# Nanobody variants against a YraN family protein

The target is a YraN family protein from Bdellovibrionales.

Target sequence: MIFLLQKNNWVLEFQRFKTVVAEVDLIFSKDDRIFLIEVKKLNDDWRAFQRVGRNQYFSLQKNLVYLSTRLPAFRFESFVCWVDRLNRISFVRVD

Starting nanobody, numbered sequentially along the chain: EVQLVESGGGVVQPGGSLRLSCVASRIISGLYYMAWYRQTPGNQRDWLATITPGGSAAYADSVKGRFTVSRDNAKNTVYLQMNSLRPEDTALYYCRDELREYWGQGTLVTVSS

Backbone model:
């Protein structure tokens, strides 16, 4: 996943970055855009694929607000990225 | 506990160039999102540019094309290359750690003949 994003000129900023409000799994940037990404692994609990848990959504939204207010020069977007056992990936934008 | 120290300010003629440096002292972790601001007397500090840890940058319209922010993470240093300087660029220039909300003391740039 990281390699594919970097191949498309996305810059890796952080992995497992802790703010005062929550942890973010991955942060990437491209130009004036910053992408907050929560990574979910599809494993024996396949039901996680069908829905984003309230806690994961809350943490991502907390950091979206926290970071965007401190970095107003950048446009923030947030995603949940699903990774299966064969390392196939799916991105879902989270509003 | 983080101290930011700007340097490189001075007096320069219109059309000239200066390179400002901002070095962090007494930190164990690297610099995060670093920004440059400037201030003239009686005015609020104006945002100029912000650079991400990975090197992506955003600029204010007033300096886009003339100023370039860069960083050397090994040295915990952020730079502001200022080209084509004008008298209205005369100000006290500050660096800031945007997430930790630390300010440097400032370095004075004067553009005059």
């Amino acid at each position: 996943m990281i390699f594919l994003l970097q191949k498309n000129n996305w810059v890796l900023e952080f992995q497992r970055f802790k703010t005062v409000v929550a942890e973010v799994d991955l942060i990437f940037s491209k130009d004036d855009r910053i992408f907050l990404i929560e990574v979910k692994k599809l494993n024996d609990d396949w039901r996680a694929f069908q829905r984003v848990g309230r806690n994961q959504y809350f943490s991502l939204q907390k950091n979206l607000v926290y970071l965007s207010t401190r970095l107003p020069a950048f446009r923030f977007e947030s995603f949940v990225c699903w990774v299966d056992r064969l390392n196939r990936i799916s991105f879902v934008r989270v509003d | 506990e983080v101290q930011l120290v700007e340097s490189g300010g001075g007096v320069v003629q219109p059309g000239g160039s200066l390179r400002l440096s901002c070095v962090a002292s007494r930190i164990i972790s690297g610099l995060y999102y670093m920004a440059w601001y400037r201030q003239t007397p009686g005015n609020q500090r104006d945002w100029l540019a912000t650079i991400t840890p990975g090197g992506s940058a955003a600029y204010a319209d007033s300096v886009k094309g003339r100023f370039t922010v860069s960083r050397d993470n090994a040295k915990n240093t952020v730079y502001l290359q200022m080209n084509s300087l004008r008298p209205e660029d005369t100000a006290l220039y500050y660096c800031r750690d945007e997430l930790r909300e630390y300010w440097g003391q400032g370095t004075l740039v004067t553009v005059s003949s």

All structures and binding outcomes here are predictions from a modeled interface, not measurements.

## Nonpolar contacts across the three loops

The Y32L/Y33T/T50G/L99R variant is predicted to be severely impaired in binding, so the starting sequence remains the working design. Before the swaps, binder Tyr32 rests on target Phe14 and Phe17, binder Tyr33 on target Phe14 and Leu71, and binder Thr50 on target Phe74. Binder Leu99 lies against target Phe17, Leu67, Arg70 and Leu71. The variant cannot be placed reliably. Shrinking three side chains while adding a positive charge near target Arg70 plausibly undermines this packing, but no single swap can be blamed.

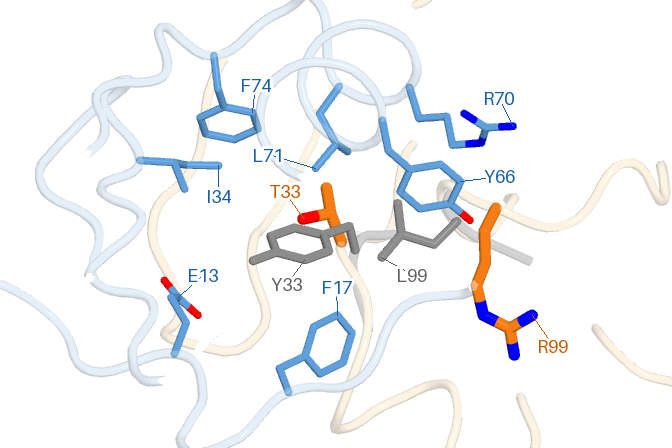
L99R and Y33T overlaid on the starting pose near target Phe17, Arg70 and Leu71, with old side chains gray, new ones orange and target residues blue. These views use one predicted model apiece and draw its polar contacts as dashes; the text follows the consensus of the predictions, so the two can differ.

## The CDR2 edge and CDR1

Assessment of S56T places it about level with the working design in predicted binding, and it is not kept. Binder Ser56, in CDR2, hydrogen-bonds to target Ser29. Threonine preserves the hydroxyl and the bond, and its added packing against that serine brings no evident benefit.

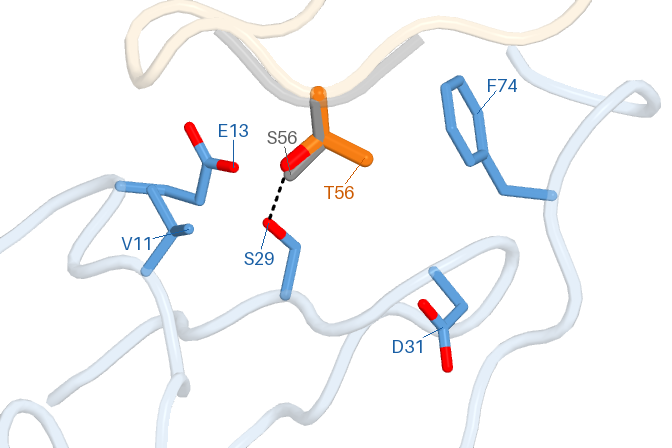
S56T beside target Glu13, Ser29 and Asp31.

G30N is predicted to be binding-neutral and is set aside. Neither glycine nor asparagine at this CDR1 position makes a lasting contact with the target, which probably explains the indifference.

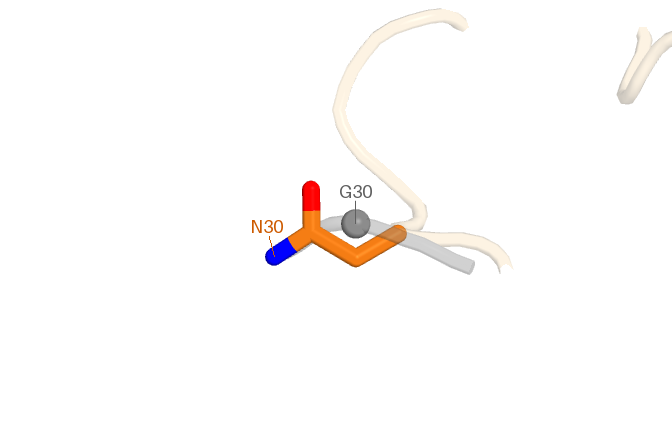
G30N, with no target residue near enough to be drawn.

With A58V, predicted binding improves relative to the working design, and the swap is carried forward. Binder Ala58, in CDR2, touches target Phe74, whereas valine reaches both that ring and target Asp32. Its two extra methyl groups probably fill space that alanine leaves open, while adding little flexibility.

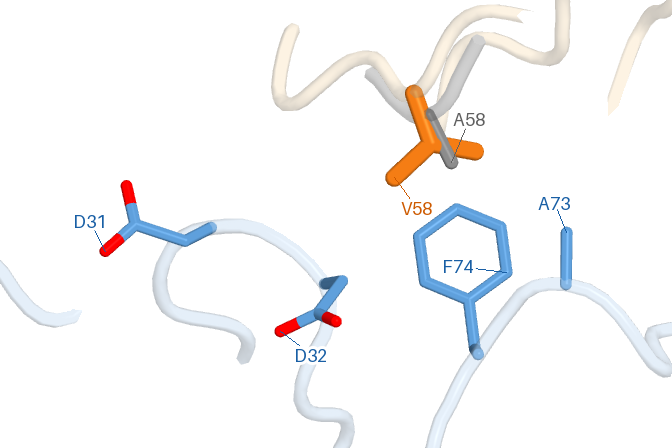
A58V beside target Asp32, Ala73 and Phe74.

Given S56R, binding is expected to diminish, so the binder keeps Ser56. Arginine gives up the hydrogen bond to target Ser29, instead bonding to the backbone of target Asn9 and lying against target Asp31. Binder Tyr33 also gains contact with target Ile34. These additions apparently do not compensate for replacing a short, well-placed hydroxyl with a long, flexible side chain.

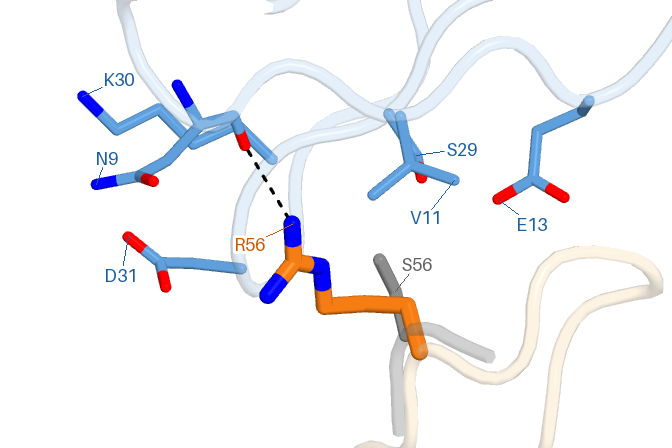
S56R among target Asn9, Ser29 and Asp31.

Applied to the working design, Y33F favors predicted binding and is retained alongside A58V. The CDR1 ring keeps its contacts with target Phe14 and Leu71 and adds target Ile34. The swap removes only a hydroxyl, so a likely explanation is that this nonpolar patch prefers a side chain with no polar group to strip of water.

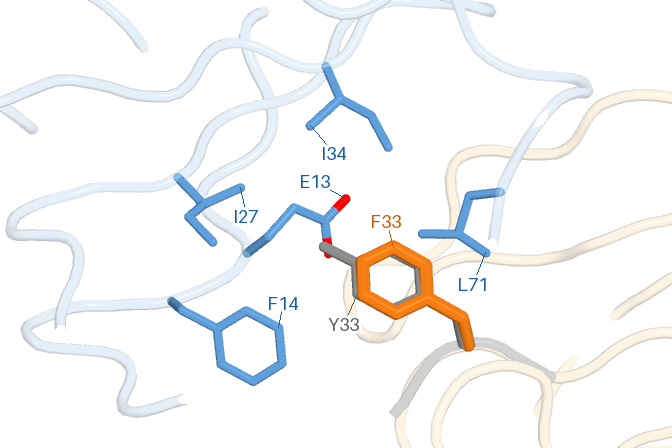
Y33F against target Phe14, Ile34 and Leu71.

## Around target Arg70, Asp32 and Ser29

In modeled binding, the E101Q variant is essentially unchanged, and it is not adopted. Binder Glu101, in CDR3, forms a salt bridge with target Arg70 in the starting complex but only grazes it in the working design. Glutamine hydrogen-bonds to the same arginine, suggesting that a negative charge is dispensable here.

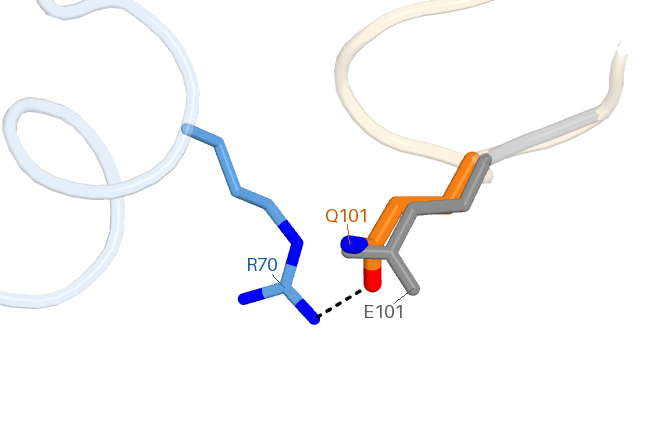
E101Q beside target Arg70.

The prediction for V58K places it below the working design, which retains Val58. Lysine keeps valine's contacts with target Asp32 and Phe74, adds a salt bridge to the aspartate, and both touches target Ala73 and hydrogen-bonds to its backbone. These richer contacts do not explain the loss. The cost of desolvating and ordering a lysine may outweigh them.

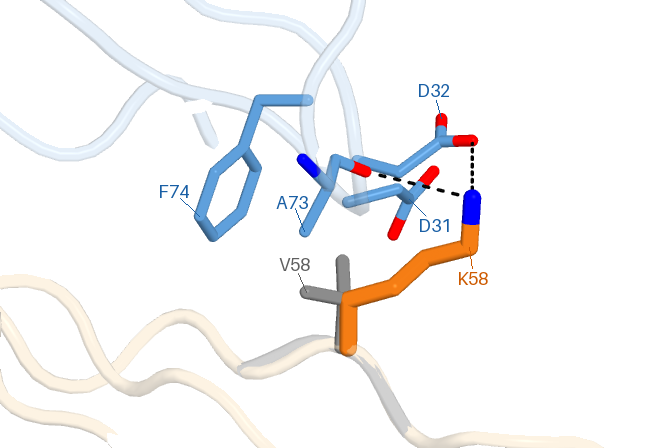
V58K beside target Asp32, Ala73 and Phe74.

S56T, now tested with binder Phe33 and Val58 in place, is again neutral for predicted binding and is left out. Threonine maintains the hydrogen bond to target Ser29 and adds packing against target Ser29 and Asp31. The hydroxyl seems to matter more than the extra methyl group.

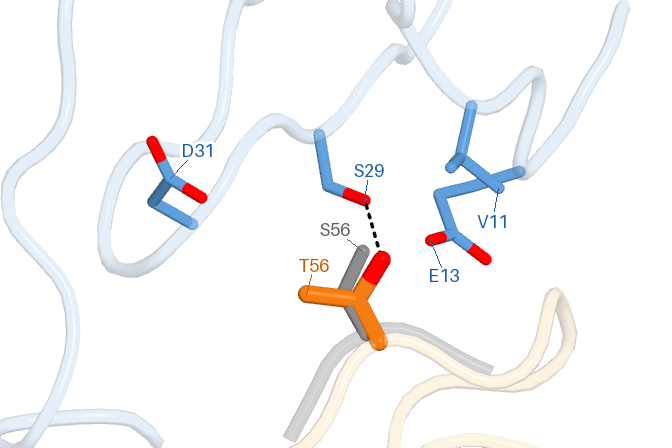
S56T near target Val11, Ser29 and Asp31.

## The target's Glu13 and Phe14 strand and nearby helix

With Y32G/F33L/P53L/S56D, predicted binding deteriorates sharply, and the set is rejected. Binder Gly32 only brushes target Glu13 and Phe14, where tyrosine covered target Phe14 and Phe17. Binder Leu33 retains only target Ile34, and binder Leu53 leaves target Phe14 for target Val11 and Glu13, bonding to the latter through its backbone. Binder Asp56 trades the bond to target Ser29 for one to the backbone of target Asp31, bringing two negative charges together.

The pose also shifts. Binder Thr52 and Gly54 lose their bonds to target Glu13, binder Leu99 and Arg100 meet target Phe14, and binder Arg96 approaches the similarly charged target Arg70. Lost aromatic packing and repulsion may both contribute.

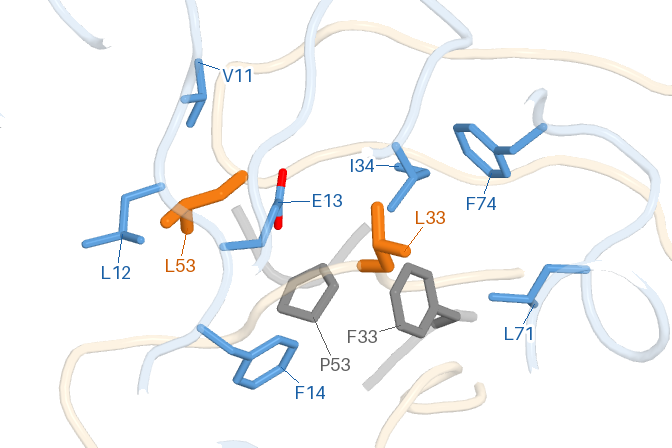
F33L and P53L among target Val11, Glu13, Phe14 and Ile34.

Given F33P/T50V/P53I/G55R, weaker binding is expected, and the working design stands. Binder Pro33 holds only target Leu71, binder Ile53 contacts target Glu13 in place of Phe14, and binder Tyr32 also loses that ring. Binder Val50 preserves the contact with target Phe74, binder Val58 gains target Ala73, and binder Arg55 scarcely reaches target Glu13 from a previously uninvolved position. Uncovering target Phe14 is a plausible cause, although the swaps are not separated.

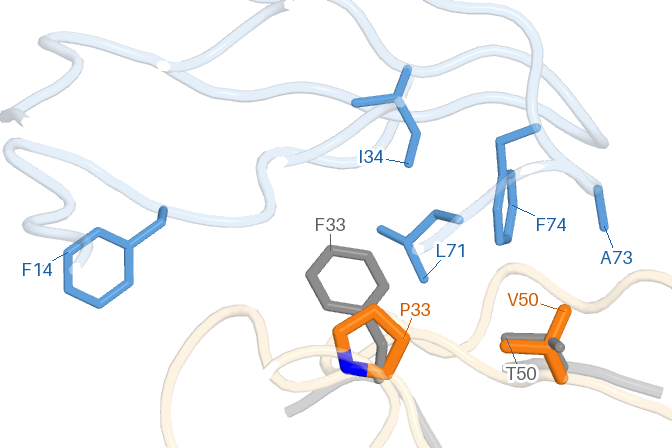
F33P and T50V near target Phe14, Leu71 and Phe74.

Applied to the working design, P53F is neutral for predicted binding and is not taken up at this step. Like proline, phenylalanine sits against target Phe14. It also has the backbone NH that proline lacks, and a backbone hydrogen bond to target Glu13 appears. Meanwhile, binder Phe33 loses contact with target Ile34, and the changes yield no clear net gain.

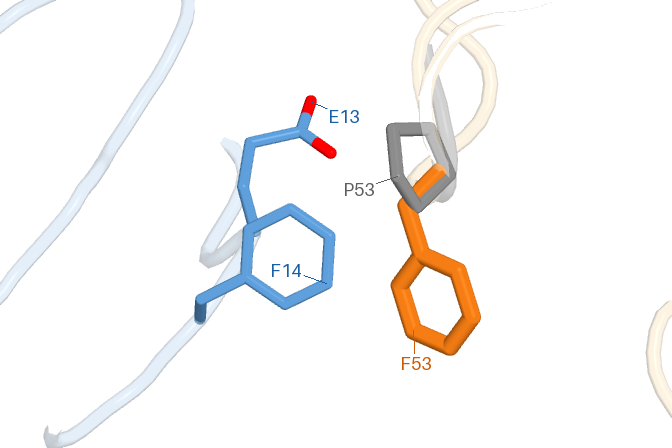
P53F beside target Glu13 and Phe14.

The Y32I/T50N/T52I/L99V variant is greatly impaired in modeled binding and is discarded. Binder Ile32 and Asn50 keep their predecessors' packing partners, as does binder Ile52, which nevertheless loses the hydrogen bond to target Glu13. Binder Val99 gains a backbone bond to target Tyr66 but retains only target Leu67 from leucine's broad footprint.

Elsewhere, binder Ser56 releases target Ser29, binder Phe33 exchanges target Ile34 for Phe17, and binder Val58 exchanges target Asp32 for Ala73. Reduced helix coverage and lost CDR2 hydrogen bonds are both likely contributors.

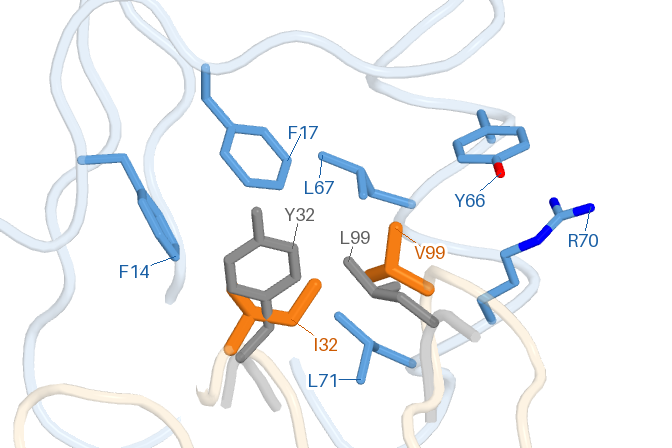
L99V and Y32I near target Phe14, Phe17, Tyr66 and Leu67.

## CDR2 along target Glu13, Asp32 and Phe74

Evaluation of G54N puts its predicted binding level with that of the working design, so glycine stays. Asparagine preserves the backbone hydrogen bond to target Glu13 and adds a bond to the backbone of target Leu12. The new bond may do little more than replace one made with water.

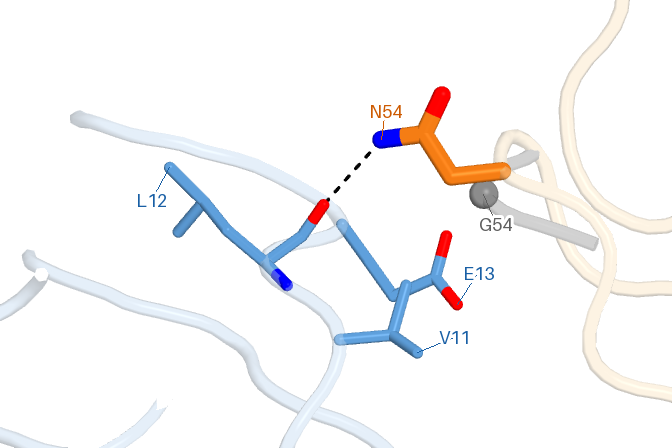
G54N beside target Val11, Leu12 and Glu13.

V58D is a large loss for predicted binding and is dropped. Aspartate still touches target Asp32, now setting like charges side by side, and it forfeits valine's contact with target Phe74. Together with the lysine result, this suggests that compact nonpolar packing suits binder position 58 better than either charge.

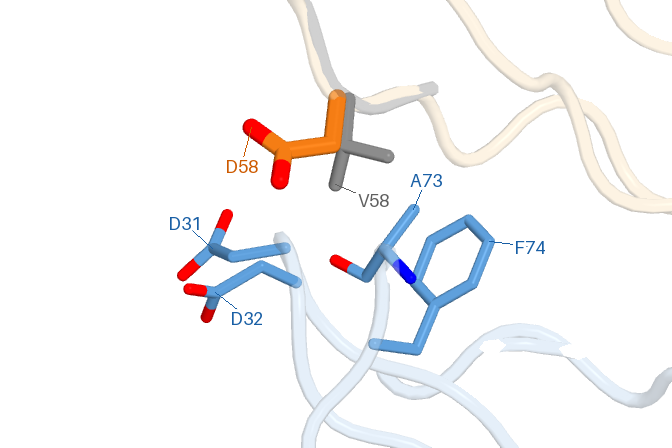
V58D near target Asp31, Asp32 and Phe74.

With T52V, predicted binding deteriorates, and the binder retains Thr52. Valine has nearly the same shape and still lies against target Glu13 and Phe74, but it cannot supply threonine's hydrogen bond to the glutamate. The bond between binder Ser56 and target Ser29 disappears too, suggesting that the threonine hydroxyl helps seat the whole loop.

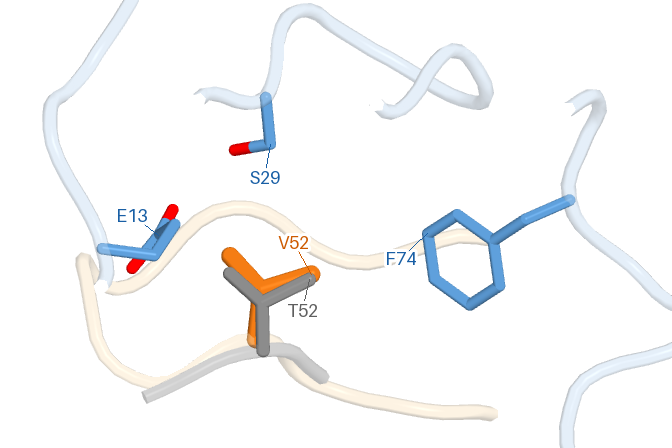
T52V among target Glu13, Ser29 and Phe74.

## The CDR1 contact patch, the CDR2 turn and CDR3

Given F33L, binding is expected to be about unaltered, and phenylalanine is kept. Leucine maintains contact with target Phe14 and Leu71 and exchanges target Ile34 for Phe74, while binder Leu99 slips off target Arg70. Binder position 33 thus appears to need nonpolar bulk more than an aromatic ring or contact with target Ile34.

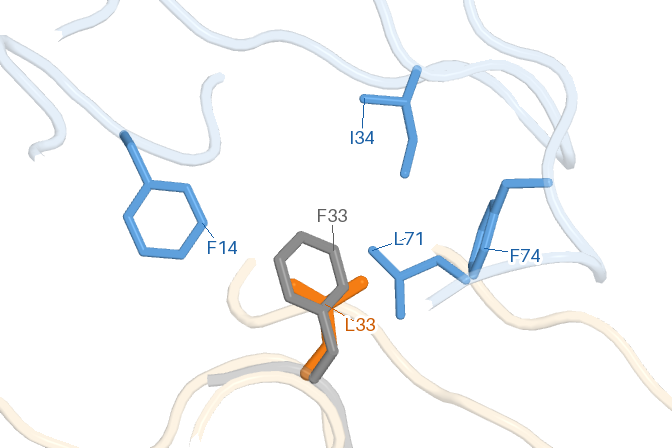
F33L among target Phe14, Ile34, Leu71 and Phe74.

Applied to the working design, G54Y/G55L/S56R/V58A strongly disfavors predicted binding and is rejected. No dependable pose emerges, so the new contacts are unknown. The set repeats the unfavorable S56R and reverses the favorable A58V. It also puts bulky residues in place of binder Gly54, whose backbone bonds to target Glu13, and binder Gly55, which has no steady contact. That bulk may strain the turn.

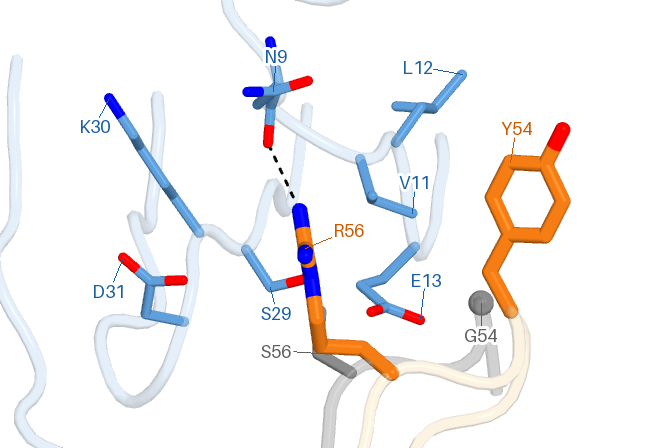
S56R and G54Y with target Asn9, Glu13, Ser29 and Asp31.

The P53F/G54A/R100N/E101Q variant is improved in predicted binding and becomes the working design. Binder Phe53 stays on target Phe14 and adds a backbone bond to target Glu13. Binder Ala54 keeps glycine's backbone bond to that glutamate and now also presses against it. In CDR3, binder position 100 has no stable contact before or after, and binder Gln101 skims target Arg70 as glutamate did. Binder Leu99 gains a backbone bond to that arginine.

P53F and E101Q are each neutral alone, and the other two swaps are not tested singly. The gain may reflect a closer fit at both strand and helix, but it cannot be assigned to one swap.

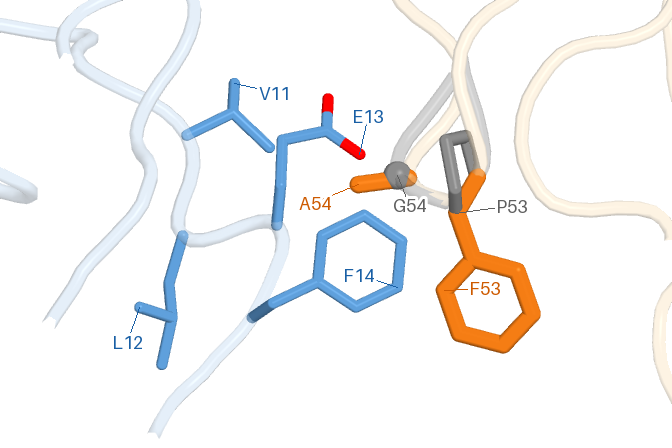
G54A and P53F beside target Leu12, Glu13 and Phe14.

## The complete interface

The best design overall carries Y33F/P53F/G54A/A58V/R100N/E101Q. Its interface is modeled with confidence, and its predicted binding is far better than that of the starting nanobody.

Final sequence: EVQLVESGGGVVQPGGSLRLSCVASRIISGLYFMAWYRQTPGNQRDWLATITFAGSAVYADSVKGRFTVSRDNAKNTVYLQMNSLRPEDTALYYCRDELNQYWGQGTLVTVSS

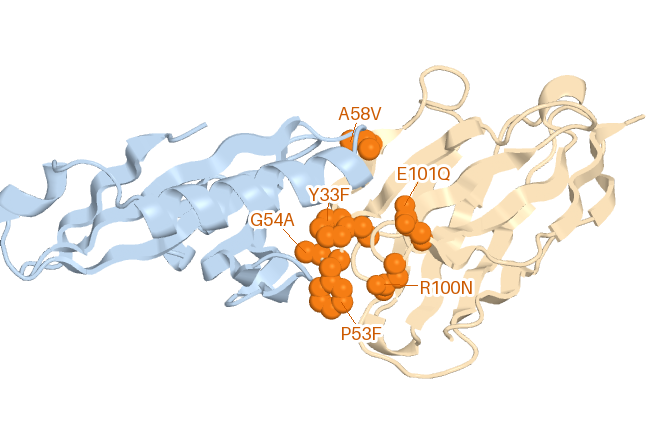
The final complex, with the target pale blue, the binder pale orange and side chains that differ from the start as orange spheres.

The predictions favor a binder that covers the nonpolar surface formed by target Phe14, Phe17, Leu67, Leu71 and Phe74. Binder position 33 does best with phenylalanine or leucine, and position 58 with a compact valine. Binder Tyr32 and Leu99 supply broad packing and appear worth preserving, although they are changed only in combinations. Binder Trp47, Thr50 and Glu98 complete the contacts with target Ala73, Phe74 and Leu71, respectively.

In the binder's CDR2, the predictions favor short hydroxyl side chains: threonine at position 52 for target Glu13, and serine or threonine at position 56 for target Ser29. Binder positions 53 and 54 tolerate some variety when packing on target Phe14 and backbone bonding to target Glu13 survive. The changes to avoid in the binder are a charge at position 58, especially a negative one, arginine at position 56, loss of the hydroxyl at position 52, and combined swaps that pull side chains away from the target's Phe14 or its helix.